# A nanobody against bacterial ribosomal protein uL6

The surface this nanobody covers on uL6, a protein of the large ribosomal subunit in bacteria, centres on one face of a helix and spreads onto neighbouring strands and loops. It mixes hydrophobic side chains with polar and charged groups.

Target sequence: MSRIGKKPITIPTGVEVTITGHSVAIKGPKGTLRREFPAEVKIAKEKDHLVCSIPPESDKAVRAKFGLVRSLLNNMVIGVTKGFTRELEVVGLGYKVKAEGPKVTFNIGYSHPVVFEPPKEVSLKVEPGAKQPGGLDVAARVIVTGIDKQMVGQVAADIRAIKPPCHYKGTGIRYAGEQVRIKEGKKLAA

Starting nanobody: QVQLQESGGGLVQAGGSLRLSCAASGSISSFRRMGWYRQAPGKQRELVAHSKFPGILKYADSVKGRFTISRDNAKNTVYLQMNSLKPEDTAVYYCNAATYPTGGRSKDYWGQGTQVTVSS

A model of the two together, with the target as the first chain:
């Protein structure tokens, strides 16, 4: 009901959509994604668009599923065409990050290096850090890329969890643009 | 389809050691987390140890210092070295592995379990 009138999802050139029951496969230049969807939401292919519909007198729960299904389908189309990227910043004096094939090695103040190996569907790149006015410098950036938005998100979250930002020093691994609050009574060390 | 196969269980005297292993088979490139749970008769299944990438380890308090979990990602295998075994460690030990989300779904897999019996 609140989603009635939402625009269809455009199927770009080079994208092929296959609907089998409640399963949707979307194939594009970057790969193929498959997902099962709730039965309450009808998904149809109309010429060059994907259209979602629900019964006119659907309850609140079904209407929420309607919006979710459209969002997930749109993300699948974006994923197989453009892909998804999440950027992490490694912040700390003397911290080092290097790529070794598909793996990334973090030397970030632990007694031993930490090696992260992503699932094959996700790639990692390590890029140089940057100076930051008024704050700690970024020692390195880790770029997480893949076609499955949730998988990219989970991999990025797992990398951040290796050393979450310290609320006193501000060091650790954070998302690009993440605001790390520094608690009163502590000063950042140079 | 993923299957987990435990091995290395058995009967051992108190103070002894056992090494459990669990190999994953199937078409999965990597697991996000692998670990061990155990269930003694009349008790609920409890976490013993898990290894979450990258080398983040968690142990139950009752086994800390005595058990060591390790993981071979190339073989999709997780190990549990159990030292200084006590009768209280007697249980069925289950291997557990969790995947990254694919198509919005993360999956947990469980082995059939291996019996560990520690006699006094």
């Amino acid at each position: 009901m609140s989603r009635i009138g939402k625009k269809p999802i455009t199927i770009p050139t080079g994208v092929e959509v296959t609907i089998t029951g409640h399963s949707v496969a979307i194939k594009g230049p970057k790969g193929t994604l498959r997902r099962e969807f709730p039965a309450e939401v009808k998904i149809a292919k109309e010429k060059d668009h994907l259209v979602c519909s629900i019964p006119p007198e659907s309850d609140k729960a079904v209407r929420a599923k309607f919006g979710l299904v459209r969002s997930l389908l749109n993300n699948m189309v974006i994923g197989v065409t453009k892909g998804f990227t999440r950027e992490l910043e490694v912040v700390g004096l003397g911290y080092k990050v290097k790529a070794e094939g598909p793996k990334v090695t973090f030397n970030i103040g632990y007694s031993h290096p930490v090696v992260f190996e992503p699932p094959k569907e996700v790639s990692l790149k390590v890029e140089p850090g940057a100076k930051q006015p008024g704050g700690l410098d970024v020692a390195a950036r880790v770029i997480v890329t893949g076609i499955d938005k949730q998988m990219v998100g989970q991999v990025a979250a797992d990398i951040r969890a290796i050393k979450p930002p310290c609320h006193y020093k501000g060091t650790g691994i954070r998302y690009a643009g993440e605001q790390v609050r520094i608690k009163e009574g502590k000063k950042l060390a140079a | 389809q993923v299957q987990l196969q435990e091995s290395g269980g058995g009967l051992v005297q108190a103070g002894g050691s056992l090494r459990l292993s669990c190999a994953a088979s199937g078409s999965i490139s990597s697991f996000r987390r692998m670990g061990w749970y155990r269930q003694a008769p009349g008790k609920q299944r409890e976490l013993v140890a898990h290894s979450k990438f990258p080398g983040i380890l968690k142990y139950a308090d009752s086994v800390k210092g005595r058990f060591t979990i390790s993981r071979d990602n190339a073989k999709n295998t997780v190990y549990l070295q159990m030292n200084s075994l006590k009768p209280e460690d007697t249980a069925v030990y289950y291997c557990n592995a969790a995947t990254y989300p694919t198509g919005g779904r993360s999956k947990d897999y469980w082995g059939q379990g291996t019996q560990v019996t520690v006699s006094s």

All structures here are models, and computation, not experiment, decides whether a substitution helps binding, harms it or leaves it alone. Residues are numbered sequentially along each chain, not by an antibody scheme. Every substitution is in the binder, and each variant is built from and compared with the baseline, the best design so far.

## Y100->G

Q: Is the Y100->G variant predicted to gain or lose affinity for the target compared with the baseline?

A: It is predicted to lose a great deal of affinity. The binder's Y100, in CDR3, lies against target P119, M151, Q154 and V155 and forms a hydrogen bond with target D158. Glycine has no side chain to cover that patch, and the variant finds no reliable binding position. The missing ring is the likely cause, perhaps along with a floppier loop. The baseline keeps Y100.

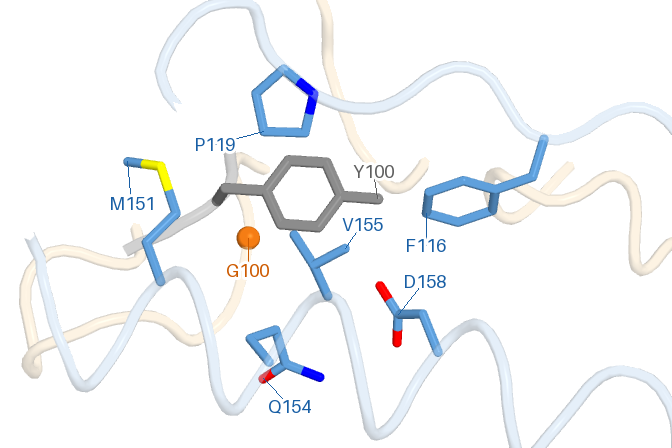
Y100->G laid onto the earlier pose near target P119, M151, Q154, V155 and D158, with the old side chain gray, the new one orange and target residues blue. Throughout, dashed lines are the polar contacts of just the one model drawn; a bond that most other predictions lack is treated as absent in the text.

## Y100->I

Q: Would ordering Y100->I be expected to give me a better binder than I have now?

A: No, the prediction is a much worse binder. Isoleucine is hydrophobic, which might suit target M151 and V155, but it is short, branched and unable to hydrogen bond with target D158. No convincing complex emerges, suggesting that a greasy side chain alone cannot do tyrosine's job. The substitution is dropped.

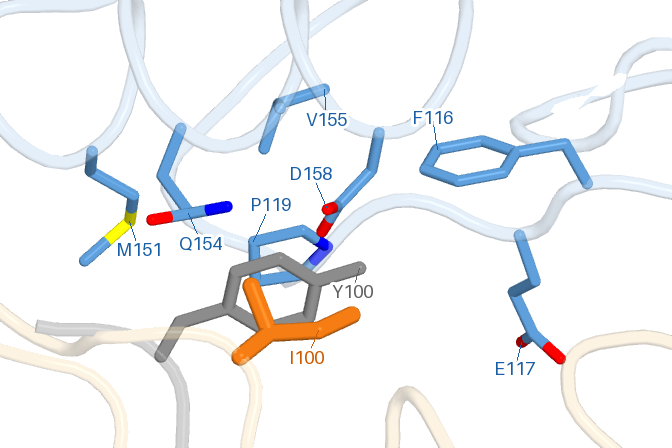
Y100->I beside target F116, P119, M151, V155 and D158.

## R32->N

Q: How would R32->N change the binder's modelled engagement with the target?

A: It weakens predicted engagement sharply. The binder's R32, in CDR1, rests against Q154 and D158 on the target helix and makes a salt bridge with D158. Asparagine is shorter and uncharged, and the model cannot place this variant with confidence. The site probably needs arginine's reach, its positive charge or both, so R32 stays.

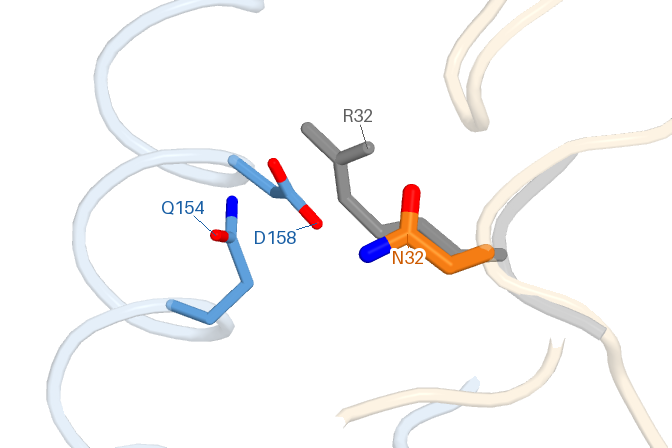
R32->N with target Q154 and D158.

## Y100->R

Q: If Y100->R were adopted, would the predictions make it worth keeping for binding purposes?

A: No, predicted binding declines steeply. Arginine could in principle pair with target D158, but no dependable pose appears. A flexible, charged chain is probably a poor substitute for a flat ring against target P119, M151 and V155. The baseline is unchanged.

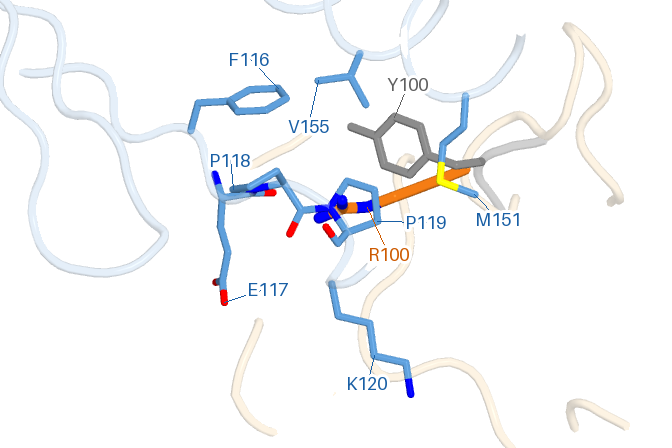
Y100->R laid onto the earlier pose among target F116, E117, P119, M151 and V155.

## P54->M

Q: Is P54->M predicted to strengthen how the binder holds onto the target?

A: No, predicted binding stays roughly where it was. The binder's P54, in CDR2, only grazes target V114 and V115, and methionine grazes V115 alone. Binder R32 also loses its close fit against target D158, though the salt bridge remains. The longer side chain apparently finds no pocket to fill, and P54 is retained.

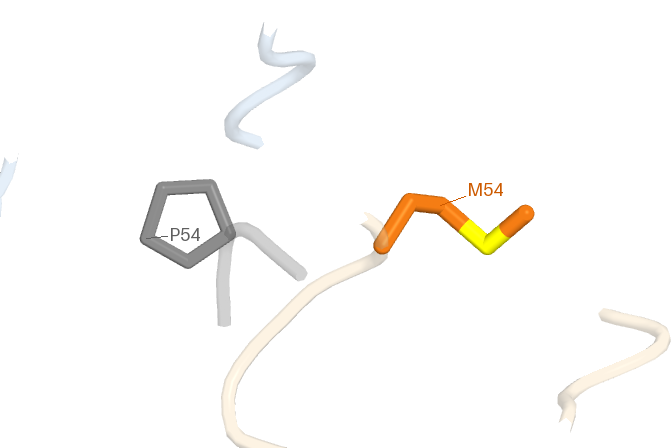
P54->M with the old binder laid onto the new pose, where no target residue is close enough to be drawn.

## G103->K

Q: G103->K is expected to impair recognition of the target. True?

A: True, predicted recognition is badly impaired. The binder's G103, in CDR3, uses its backbone to hydrogen bond with target R35 and D148. With lysine there, the binding position becomes uncertain. Glycine may permit a close approach or a backbone turn that lysine cannot, and a positive charge near target R35 could add repulsion. G103 stays.

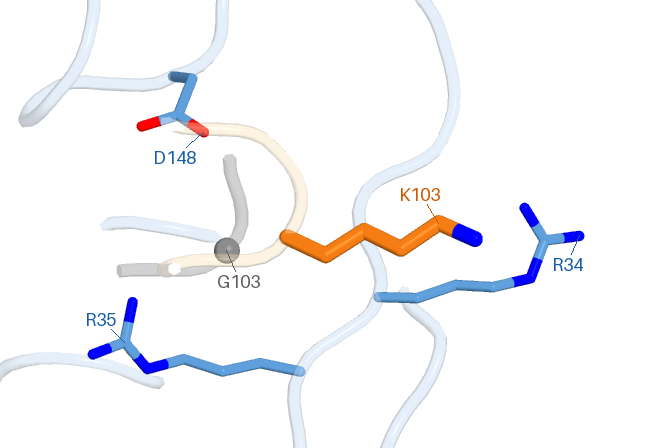
G103->K near target R34, R35 and D148.

## T102->I

Q: Does the T102->I variant gain or lose computed affinity relative to the baseline?

A: Neither; predicted affinity is conserved. The binder's T102, in CDR3, makes only glancing contact with target D148 and M151, and isoleucine just brushes M151. Trading a hydroxyl for more hydrocarbon seems to matter little at so loose a contact. The substitution is not carried forward.

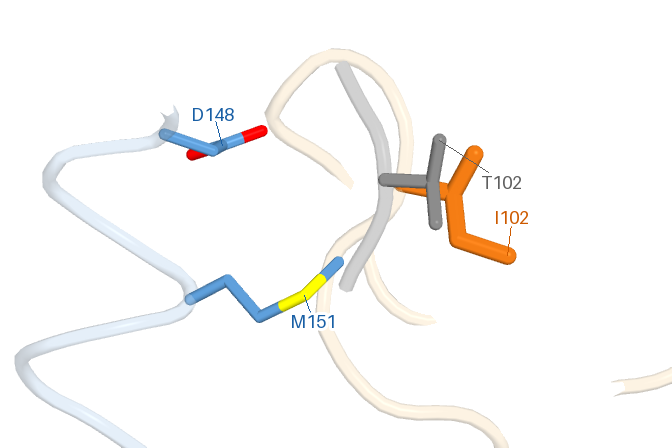
T102->I next to target D148 and M151.

## F53->N

Q: Should I expect a better binder if I order F53->N?

A: Yes, the prediction is a better binder. The binder's F53, in CDR2, leans on target F116. Asparagine preserves that contact and adds a hydrogen bond to the backbone of target E117. Nearby, binder P54 now meets target F116, and binder I56 reaches target A161.

In exchange, binder R32 sits less snugly against target D158, and the backbone of binder G104 loses its hydrogen bond to target Q150. A plausible reading is that removing the bulky ring lets CDR2 settle against the target. This variant becomes the baseline.

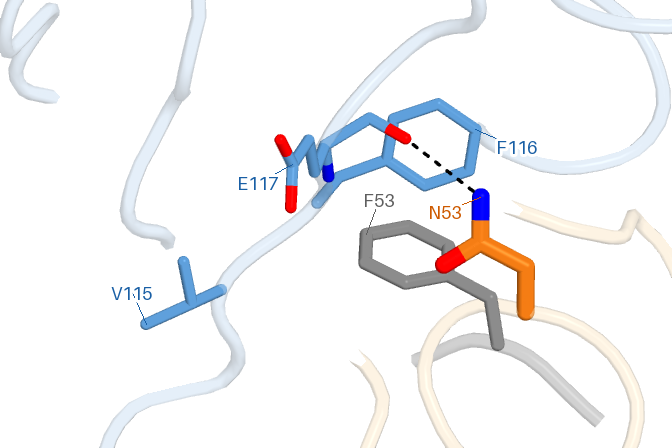
F53->N alongside target V115, F116 and E117.

## Y100->H

Q: What would Y100->H do to predicted engagement with the target?

A: It greatly weakens modelled engagement. Histidine keeps tyrosine's contacts with target P119 and M151 but loses those with Q154 and V155, along with the hydrogen bond to D158. Its smaller, more polar ring appears to cover only part of the site. The baseline keeps tyrosine.

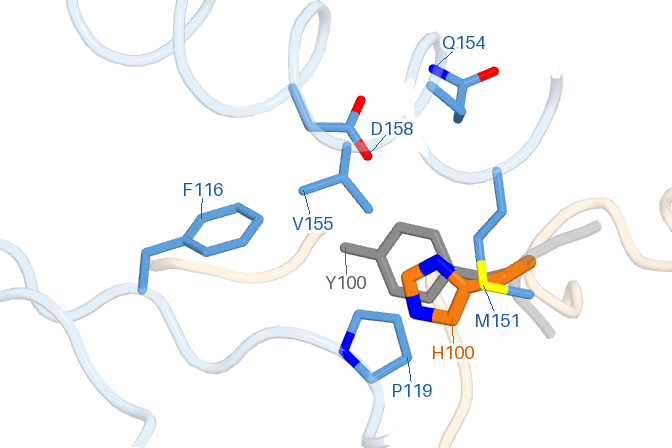
Y100->H with target P119, M151, Q154, V155 and D158.

## Y100->L

Q: Going by the predictions, would Y100->L be worth keeping for binding purposes?

A: No, expected binding falls a long way. Tyrosine spans the target from P119 to D158, whereas the leucine variant yields no trustworthy pose. Like isoleucine, leucine offers hydrophobic bulk without a ring or a polar tip. Taken together, the substitutions here suggest that the site needs tyrosine's combination of length, flatness and polarity. Y100 remains.

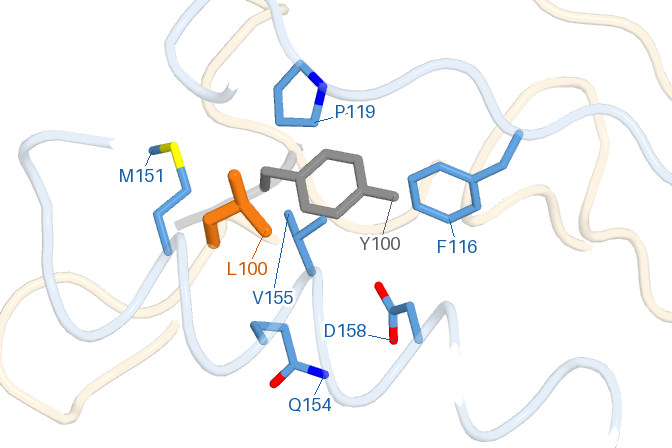
Y100->L facing target F116, P119, M151, V155 and D158.

## T102->S

Q: Does T102->S strengthen the binder's modelled hold on the target?

A: Yes, it strengthens predicted binding. Serine is threonine without the methyl group, and both only skim target D148 and M151, so the contacts do not explain the gain. The substitution joins F53->N in the new baseline.

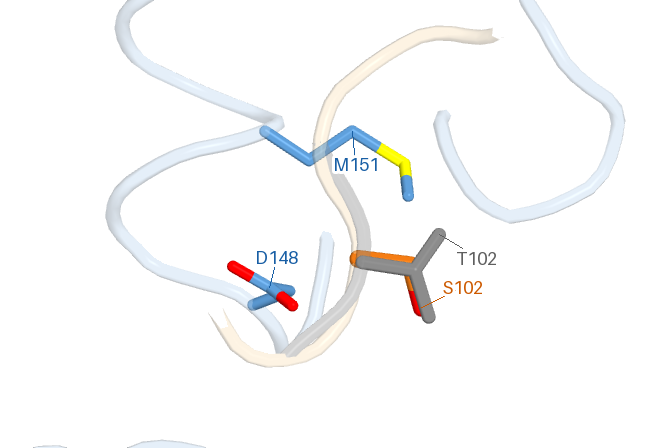
T102->S beside target D148 and M151.

## N53->G

Q: N53->G would impair predicted recognition of the target. True?

A: Not true; predicted recognition stays steady. Glycine gives up asparagine's contact with target F116 and its hydrogen bond to E117, and only lightly touches V115. Binder P54 leaves target V114, F116 and I162 to lie against V115, forming a backbone-to-backbone hydrogen bond with it. Binder K52 gains a salt bridge with target D158.

The new contacts appear to offset the lost ones. Asparagine's hydrogen bond is thus replaceable, which fits the idea that shedding the phenylalanine ring is what helps at this position. N53 stays in the baseline.

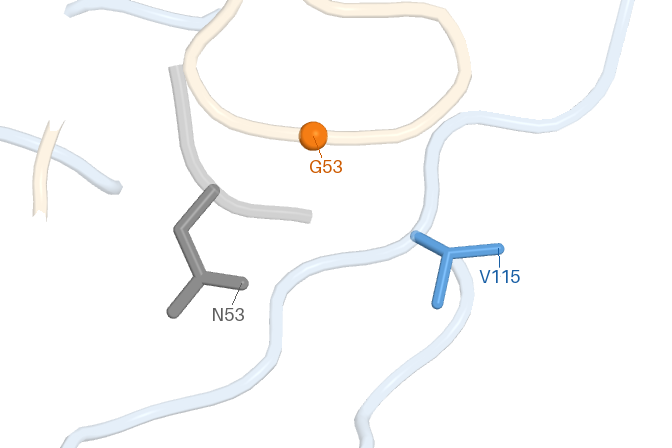
N53->G near target V115, with the old binder laid onto the new pose.

## S102->Y

Q: Compared with the baseline, is the S102->Y variant expected to gain or lose affinity?

A: Neither; computed affinity is about the same. Where serine only skims target D148 and M151, tyrosine presses against both, reaches target L33 and E121, and hydrogen bonds with the backbone of target T32. Binder Y100 also regains a contact with target M151. Why this broader footprint brings no predicted benefit is unclear from the contacts. S102 is retained.

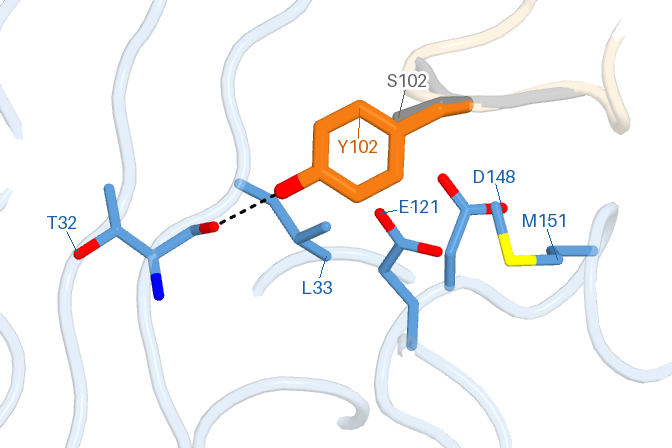
S102->Y among target T32, L33, E121, D148 and M151.

## S102->K

Q: Would ordering S102->K give me a better predicted binder than I have now?

A: No, an equivalent binder is predicted. In place of serine's faint contacts, lysine lies along target M151 and forms a salt bridge with target E121. Salt bridges at a protein surface often yield little, because both charges must give up favourable contact with water, and that may apply here. The baseline does not change.

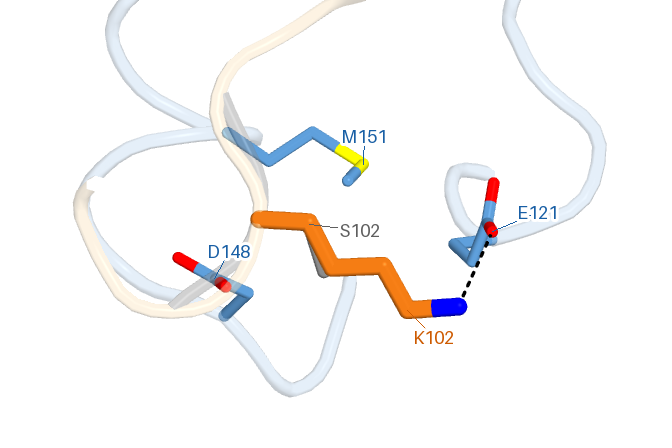
S102->K with target E121, D148 and M151.

## P101->L

Q: How is P101->L expected to change engagement with the target?

A: It leaves predicted engagement essentially unchanged. The binder's P101, in CDR3, sits against target Q150 and Q154. Leucine keeps only the Q154 contact but adds a hydrogen bond to it from the binder backbone, while binder Y100 loses its hydrogen bond to target D158.

These changes seem to balance. They also suggest that tyrosine's value at position 100 goes beyond that one bond. P101 is kept.

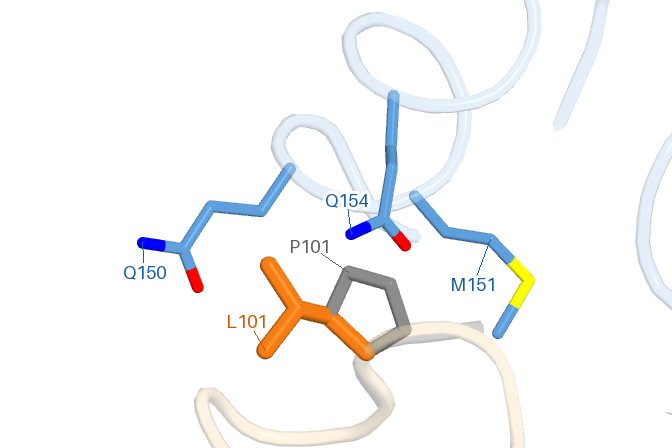
P101->L against target Q150, M151 and Q154.

## S102->A

Q: If S102->A were adopted, would it be worth keeping for predicted binding?

A: Not especially; modelled binding barely changes. Alanine makes the same slight contacts with target D148 and M151 as serine, so the hydroxyl appears dispensable. Serine, alanine, lysine and tyrosine all fare alike, while threonine trails serine and isoleucine matches threonine. Those two both branch at the first side-chain carbon, which might hinder the loop's shape, although the contacts do not show this. S102 stays.

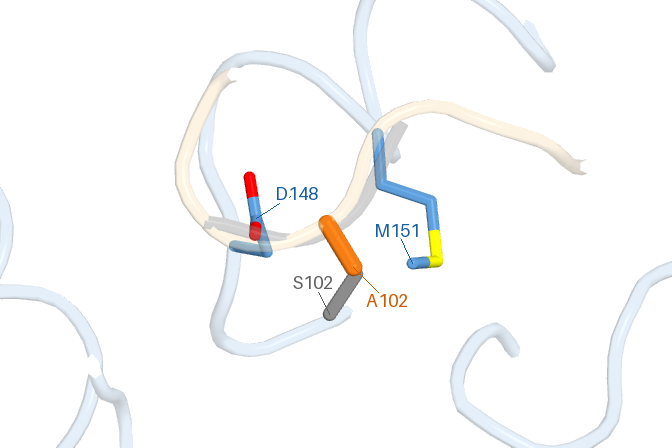
S102->A near target D148 and M151.

## The best design

The best design carries F53->N + T102->S. It is predicted to bind far better than the starting nanobody, with moderate confidence in the modelled interface.

Final sequence: QVQLQESGGGLVQAGGSLRLSCAASGSISSFRRMGWYRQAPGKQRELVAHSKNPGILKYADSVKGRFTISRDNAKNTVYLQMNSLKPEDTAVYYCNAATYPSGGRSKDYWGQGTQVTVSS

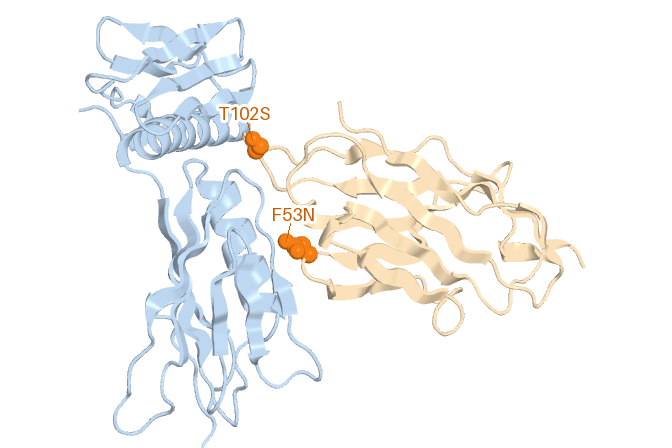
The whole final complex, with the target pale blue, the binder pale orange and the side chains that differ from the start as orange spheres.

## What this target wants from a binder

The predictions favour a core of three binder residues. Y100 supplies a large aromatic ring against target P119, Q154 and V155, with a hydroxyl that reaches D158. R32 supplies a long, positive side chain that pairs with the same aspartate. G103 brings the CDR3 backbone up to target D148. In support, binder P101 contacts target Q150 and Q154, and binder R105 lies against target E36.

In CDR2, the models favour a small residue at position 53, either asparagine or glycine. With asparagine, binder P54 covers target V114, F116 and I162, and binder I56 meets target A161. Position 102 accepts small, charged and aromatic side chains, and extra contacts there bring no predicted gain.

The predictions weigh most heavily against glycine, isoleucine, leucine, arginine or histidine at binder position 100, asparagine at 32 and lysine at 103. More mildly, they disfavour phenylalanine at 53 and threonine, probably along with isoleucine, at 102.